Residue by residue on the helical face of a bacterial ArsR-type domain

Consider the chemical problem this site poses. The surface is built almost entirely from helices, and it mixes two characters: greasy and aromatic side chains that would rather be out of water, and charged ones scattered among them that want a partner of opposite sign. A binder has to cover the first without stranding the second. The target is a bacterial HTH arsR-type domain-containing protein, and the binder is a small helical protein of 86 residues. Everything said here about binding, structures and outcomes alike, comes from computed structure predictions, not from measurements.

The target's sequence: MADRLSATFAALADPTRRAILARLTEGECSVTALAEPFAMSQPAVSKHLKVLERAGLVSRGREAQWRPCRLDAGPLKDATDWLEPYRQLWEARFDRLDAYLAELQAGAGPASKSKPKPRKPR

The starting binder: SNELKEKVKWAKQMINKIQEKKQWVAEVKAEIIQRKKEAAGKDDDEVDELAKKIDTLDKIMDALNDLLDTMKIIHEFLMILFAASQ

The two are predicted to dock like this:
Amino acid sequence: MADRLSATFAALADPTRRAILARLTEGECSVTALAEPFAMSQPAVSKHLKVLERAGLVSRGREAQWRPCRLDAGPLKDATDWLEPYRQLWEARFDRLDAYLAELQAGAGPASKSKPKPRKPR
Amino acid sequence: SNELKEKVKWAKQMINKIQEKKQWVAEVKAEIIQRKKEAAGKDDDEVDELAKKIDTLDKIMDALNDLLDTMKIIHEFLMILFAASQ
């Protein structure tokens, strides 16, 4: 599926869905048990779970008929791996910002003077 | 797992760095605003130049806020991933 990464980021964009995933790191649970701490109806939680399942971030167990919700970290790992090459870019941008701020402060010091205007030659 | 722990640490360090840069931008902006007040009514060219620097600093602050929001989400992703790997 060429769009799996897009589905992963779309699923992760919602803070409620991120909170659901965080809860599932503590262990699997039923939809009913999951709904209680979020003060959400079971249909509302199920709507979020469908998005997470479609993205591959949640799976349902096959034990017993209540089928627990489980975290599947694979797509999350894919998303973090996709972001990894940007680390050097951010570091370089910080170096440029530091140089700019230092330059502005050097011009703002107590000994700093306005640039003299050029005189018109005769 | 050790690799993930280092990524979580990196993301937290980036958040801290961004917050420090925001403070530094705010300090520089305050200095430029004061210089603009002192130049007012005396040097119109300097006032215009300083206003452009303030504008640039405002745009830099906006970009830092966007990056901070992004890094907080990335840190949350990495925390969830690290927890899931235990």

On the target, Trp90, Phe94, Leu97, Leu101 and Leu104 supplied much of the greasy surface, with Tyr100 nearby. Arg18, Glu84, Arg87, Glu91 and Asp98 supplied charge. The binder's first helix laid Trp10, Met14, Lys21, Trp24 and Val28 along this face, and its second helix added Ile60, Leu64, Leu67 and a cluster from Ile74 to Ala83. Each variant below was compared with the best design so far, which I will call the baseline.

1. The first variant was I18T/E38D/E49L/M71F. With these edits, the binder was predicted to hold the target much more tightly. In the first helix, Ile18 had rested on the target's Phe94, and Thr18 hardly reached it. Positions 38 and 49 had no lasting contact with the target before or after. In the second helix, Met71 had touched nothing on the target, while Phe71 lay against Trp90 and Phe94. An added aromatic surface probably suited those two aromatic residues, but the four edits came together, so none can claim the gain. All four were carried into the new baseline.

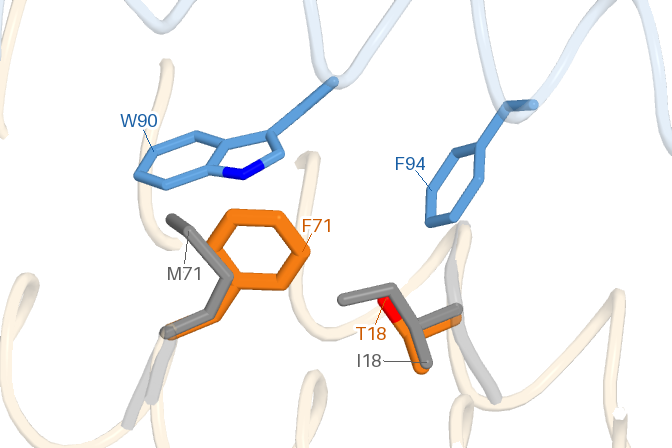
Close-up of M71F and I18T, with the old side chains in gray, the new ones in orange, and the target's Trp90 and Phe94 in blue. Throughout, dashed lines are the polar contacts of just the one model drawn; only those that persist from model to model count as bonds in the text.

2. Next came K21A/I60F. If this pair was introduced into the binder, binding was predicted to weaken by a large margin. Lys21, in the first helix, had touched Phe94 and Leu97 and formed a salt bridge with the target's Asp98. Ala21 kept only Phe94. In the second helix, Phe60 met the same Leu97 and Tyr100 that Ile60 had. The likeliest reason is that Asp98 lost its opposite charge, though the pair was not separated. The baseline stayed.

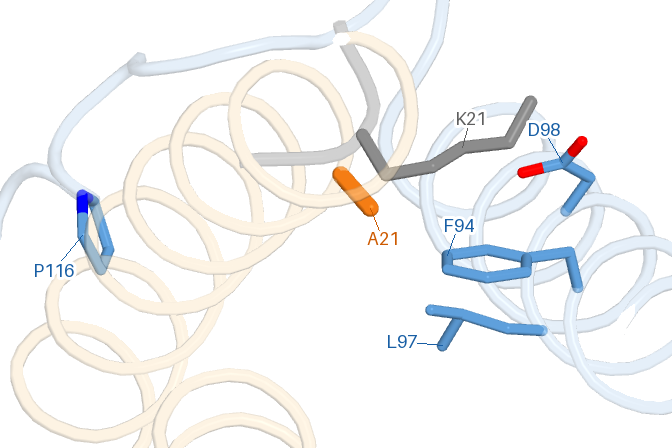
Close-up of K21A, with the target's Phe94, Leu97, Asp98 and Pro116.

3. The variant V28L/R35Y/L57Y/L67I followed. Applied to the baseline, it was predicted to disfavor binding. Val28 had touched Leu101, Leu104 and Gln105, but Leu28 kept only Gln105. Arg35, near the end of the first helix, had used its side chain to hydrogen-bond to the backbone of Leu104. Tyr35 gave that up and lay on Ala108, Gly109 and Pro110 instead. In the second helix, Tyr57 stayed on Leu104, and Ile67 touched Trp90 as well as Phe94. Away from the edits to the second helix, Glu31 lost its hydrogen bond to Gln105. Lost polar and greasy contacts may both have contributed, and nothing here divides the blame. The baseline was unchanged.

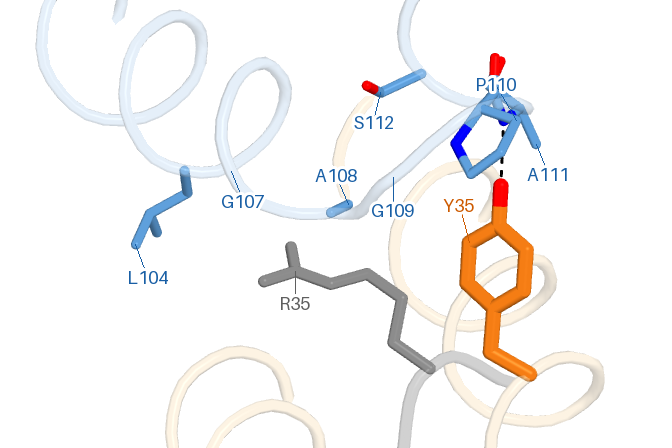
Close-up of R35Y, with target residues Leu104, Gly107, Ala108, Gly109, Pro110, Ala111 and Ser112.

4. Then a single edit in the second helix, K53Q. On this target it was a probable wash, by prediction. Lys53 had rested against the target's Leu104, and Gln53 did the same. The positive charge had no acidic partner on the target here, which may be why giving it up cost so little. Phe71 lost its contact with Phe94 in this model, without a visible penalty. The edit was not carried forward.

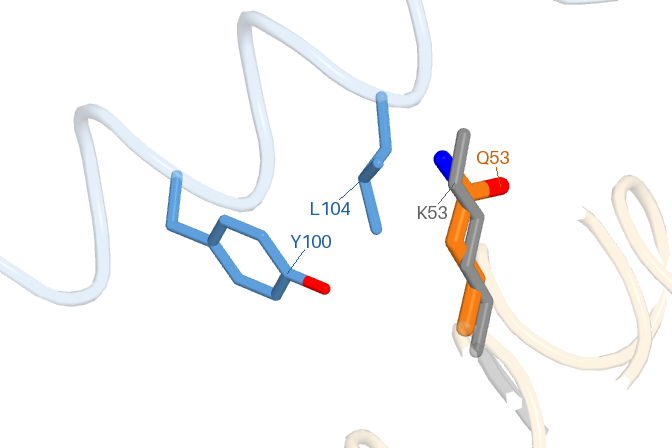
Close-up of K53Q, with the target's Tyr100 and Leu104.

5. The next variant was R35Y/I80V. Introducing it was predicted to lower binding to the target, and by a lot. Tyr35 again replaced the hydrogen bond to the backbone of Leu104 with contacts to Ala108, Gly109 and Pro110. In the second helix, Ile80 had touched Leu21, Ala22 and Leu76. Val80 kept all three and added Thr25. The contacts do not explain so large a drop, and the two edits were not tested apart. The baseline held.

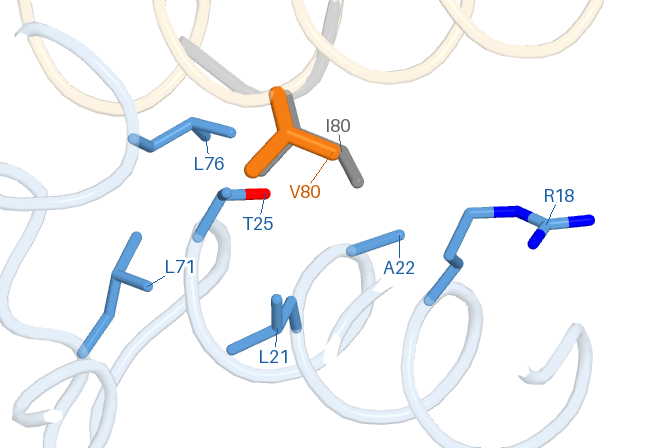
Close-up of I80V, with the target's Arg18, Leu21, Ala22, Thr25, Leu71 and Leu76.

6. E31T was another single edit, in the first helix. Incorporating it was predicted not to alter affinity. Glu31 had hydrogen-bonded to the target's Gln105. Thr31 made no such bond and only grazed Ala108. A hydrogen bond between exposed polar groups often repays little more than the cost of drying them, which could account for the even result. The baseline kept its glutamate.

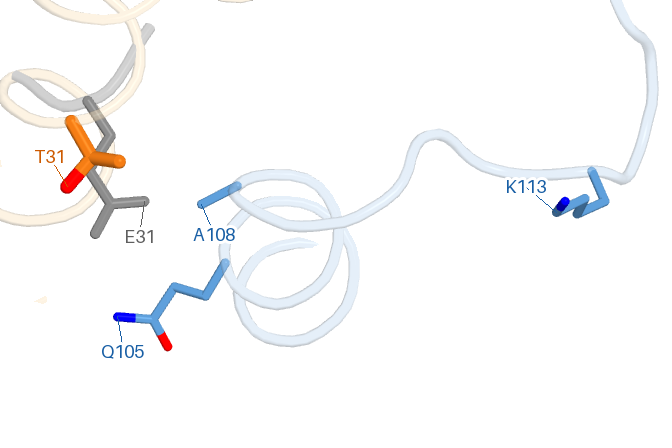
Close-up of E31T, with the target's Gln105, Ala108 and Lys113.

7. F71Y/E76S changed two positions in the second helix. With this pair, the binder was predicted to hold the target far more loosely. Phe71 had lain on Trp90 and Phe94, and Tyr71 scarcely met either. Glu76 had formed a salt bridge with the target's Arg18, and Ser76 offered only a hydrogen bond. Other contacts slipped too: Lys7 lost its salt bridge with Glu84, and Trp10 its hydrogen bond to Glu91. Losing the negative charge opposite Arg18 probably hurt, but the share owed to each edit is unknown. Neither was kept.

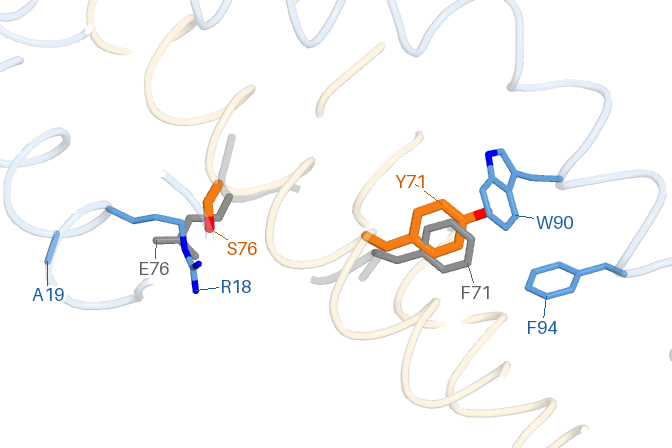
Close-up of F71Y and E76S, with the target's Arg18, Ala19, Trp90 and Phe94.

8. I60M was tested alone, in the second helix. If it was introduced into the binder, binding was predicted to stay about the same. Ile60 had touched Leu97 and Tyr100, and Met60 touched both as well. One greasy side chain of moderate size apparently served as well as another. The baseline retained Ile60.

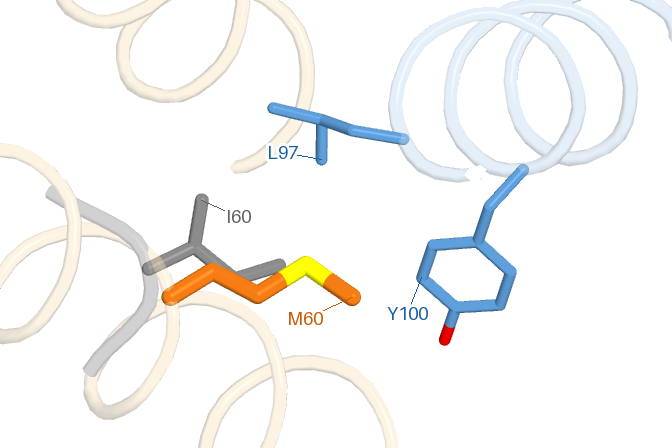
Close-up of I60M, with the target's Leu97 and Tyr100.

9. L78Y/L81Y placed two tyrosines near the end of the second helix. Applied to the baseline, the pair was predicted to favor binding, a plain gain. Leu78 had touched Thr80, and Tyr78 reached Leu83 too. Leu81 had covered Leu76, Lys77 and Thr80, and Tyr81 added Ala73. Tyrosine brings both a broad ring and a polar hydroxyl, which probably suited this mixed patch. Lys7 now sat near the target's Arg87, a like charge, yet the variant still came out ahead. Both tyrosines joined the baseline, their separate shares unknown.

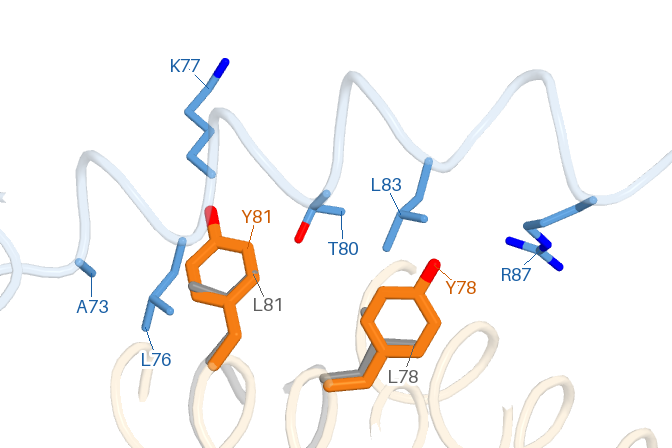
Close-up of L81Y and L78Y, with the target's Ala73, Leu76, Lys77, Thr80, Leu83 and Arg87.

10. E76D/Y81M came next. On this target it was a probable impairment, predicted to be large. Asp76 kept both contact and salt bridge with Arg18, despite its shorter side chain. Met81 still met Leu76, Lys77 and Thr80 but let go of Ala73. Lys7 lost Thr80, and Lys21 lost its packing against Asp98. These are modest changes for so large a drop, so the contacts explain it only in part. The baseline kept Glu76 and Tyr81.

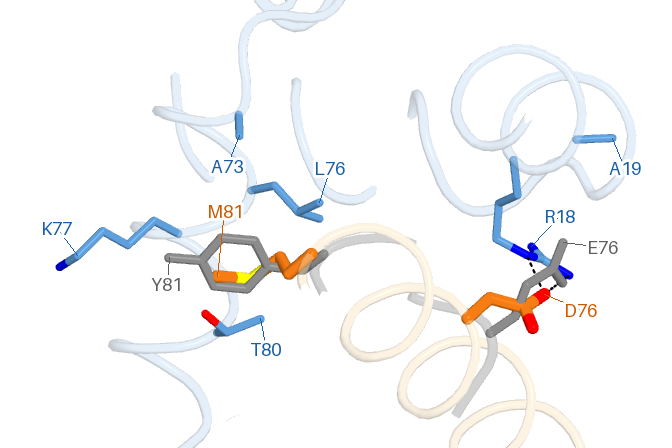
Close-up of Y81M and E76D, with the target's Arg18, Ala19, Ala73, Leu76, Lys77 and Thr80.

11. K7L/K53A/L57F/A83Y spread four edits over both helices. Introducing them was predicted to lower binding to the target severely. Lys7 had paired with Glu84 and touched Thr80, while Leu7 met only Arg87. Ala53 lost Leu104. Phe57 and Tyr83 kept the earlier contacts, with Leu104 and Thr25 respectively. Glu6 also lost its salt bridge with Arg87. A greasy side chain among charged neighbors was probably a poor exchange at position 7, though four simultaneous edits prove nothing about any one. The baseline stood.

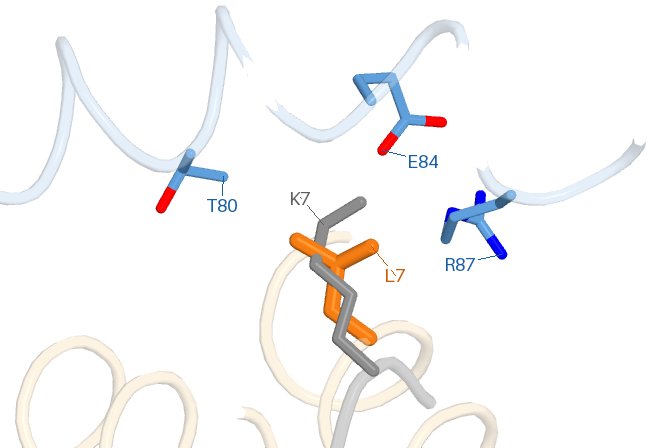
Close-up of K7L, with the target's Thr80, Glu84 and Arg87.

12. M14Q/E76T touched one position in each helix. Incorporating the pair was predicted to reduce affinity greatly. Met14 had lain against Trp90, Glu91 and Phe94, and Gln14 just brushed Phe94. Thr76 made no lasting contact with the target, so the salt bridge with Arg18 was gone. Glu6 and Trp10 lost their polar links to Arg87 and Glu91. A polar side chain in place of a greasy one, and a neutral one in place of a charge, both plausibly hurt. The baseline remained.

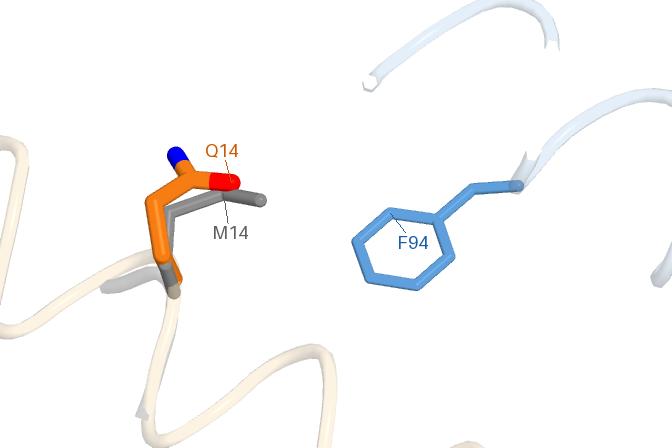
Close-up of M14Q, with the old binder laid onto the new pose and the target's Phe94 shown.

13. F77M was a single edit in the second helix. With it, the binder was predicted to hold the target more tightly, a plain improvement. Phe77 had touched Leu12, Leu76, Ala79, Thr80 and Leu83. Met77 kept Leu12, Ala79 and Thr80 and lost the two other leucines. Fewer contacts and a better outcome do not add up on their face, and the contacts offer no explanation. Because the edit stood alone, the gain does belong to it. Met77 entered the baseline.

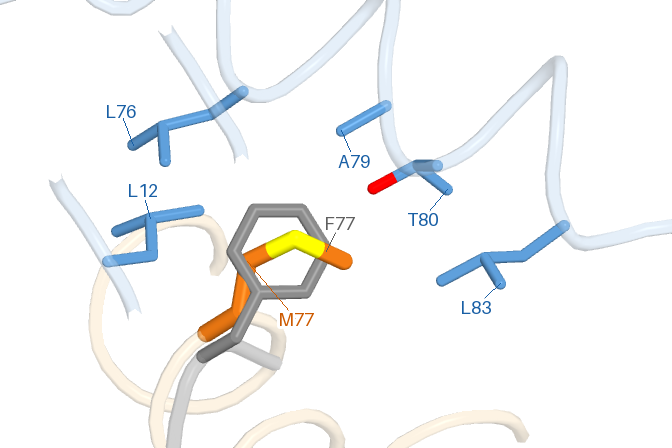
Close-up of F77M, with the target's Leu12, Leu76, Ala79, Thr80 and Leu83.

14. E6Q/L67G followed. If the pair was introduced into the binder, binding was predicted to stay about the same. Glu6, early in the first helix, had formed a salt bridge with Arg87, and Gln6 made no lasting contact. Leu67, in the second helix, had touched Phe94, and Gly67 touched nothing. Phe71 also let go of Phe94. The contacts would suggest a loss, and they do not explain its absence. The pair was not adopted.

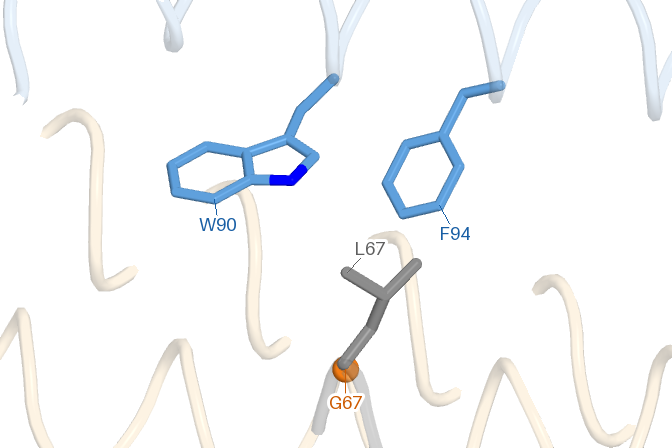
Close-up of L67G, with the target's Trp90 and Phe94.

15. E6N/W24K/E31Q/Y81L was the next variant. Applied to the baseline, it was predicted to disfavor binding. Trp24, in the first helix, had covered Asp98, Leu101, Ala102 and Gln105, with a hydrogen bond to Gln105. Lys24 kept that bond but touched only Leu101 otherwise. Asn6 lost the salt bridge with Arg87, Gln31 barely met Gln105, and Leu81 gave up Ala73. Replacing a broad aromatic with a slim charged chain probably uncovered greasy surface, but its three companions cloud the verdict. The baseline was kept.

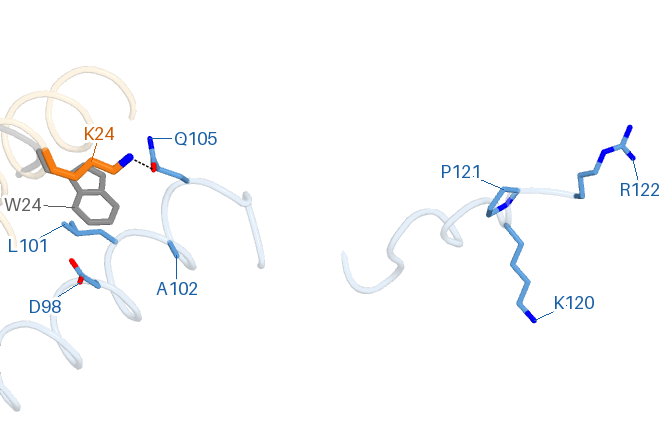
Close-up of W24K, with the target's Asp98, Leu101, Ala102, Gln105, Lys120, Pro121 and Arg122.

16. Then came K17L/E31H/T56W/E76D. On this target it was a probable impairment, by prediction. Leu17 stayed on Phe94, and Trp56 stayed on Tyr100, as their predecessors had. His31 traded the hydrogen bond to Gln105 for contact with Ala108. Asp76 again held its salt bridge with Arg18. Elsewhere, Trp10 lost its hydrogen bond to Glu91, and Lys21 its packing against Asp98. The edited positions mostly kept their partners, so the contacts single out no culprit. The baseline did not move.

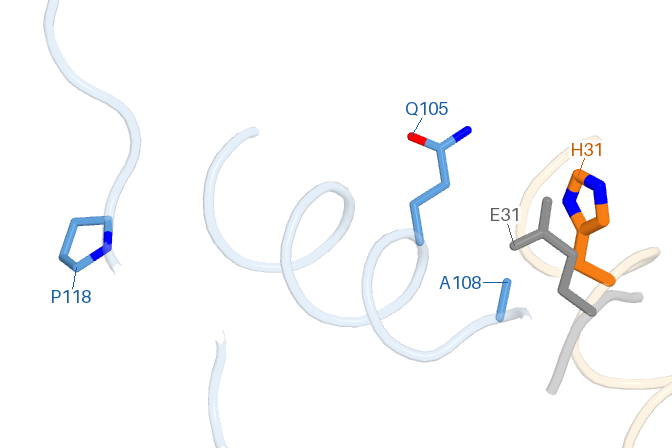
Close-up of E31H, with the target's Gln105, Ala108 and Pro118.

The best design overall was therefore the one completed by F77M. It carried I18T, E38D, E49L, M71F, L78Y, L81Y and F77M, and was predicted to bind far better than the start.

The final binder: SNELKEKVKWAKQMINKTQEKKQWVAEVKAEIIQRKKDAAGKDDDEVDLLAKKIDTLDKIMDALNDLLDTFKIIHEMYMIYFAASQ

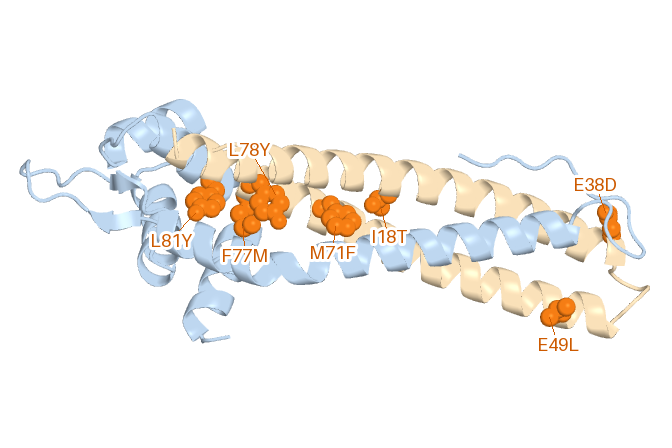
The whole final complex, with the target in pale blue, the binder in pale orange, and the side chains that differ from the start as orange spheres.

So what does this target want from a binder? Along Trp90 and Phe94, the predictions favor greasy or aromatic side chains: methionine at 14 and phenylalanine at 71. Gln14 and Tyr71 each appeared in much weaker variants, though always with a change at 76. Tryptophan at 24 covers the stretch from Asp98 to Gln105, and lysine there came with a loss.

Charge should answer charge. The predictions favor Lys21 facing Asp98, Lys7 facing Glu84 and Glu76 facing Arg18. Every variant that changed Glu76 fell behind, even with aspartate keeping the salt bridge, but never as a lone edit. Near Thr80, tyrosines at 78 and 81 were favored as a pair, and methionine at 77 was favored on its own.

Some positions were forgiving. Gln53, Thr31 and Met60 each changed little when tested alone, and Gln6 with Gly67 changed little together. What the predictions advise against is stripping charge from positions 7, 21 or 76, putting polar groups against Trp90 and Phe94, and trading Arg35 for tyrosine, which featured in two weaker variants. Those cautions rest on combined edits, so testing each alone would be the natural next step.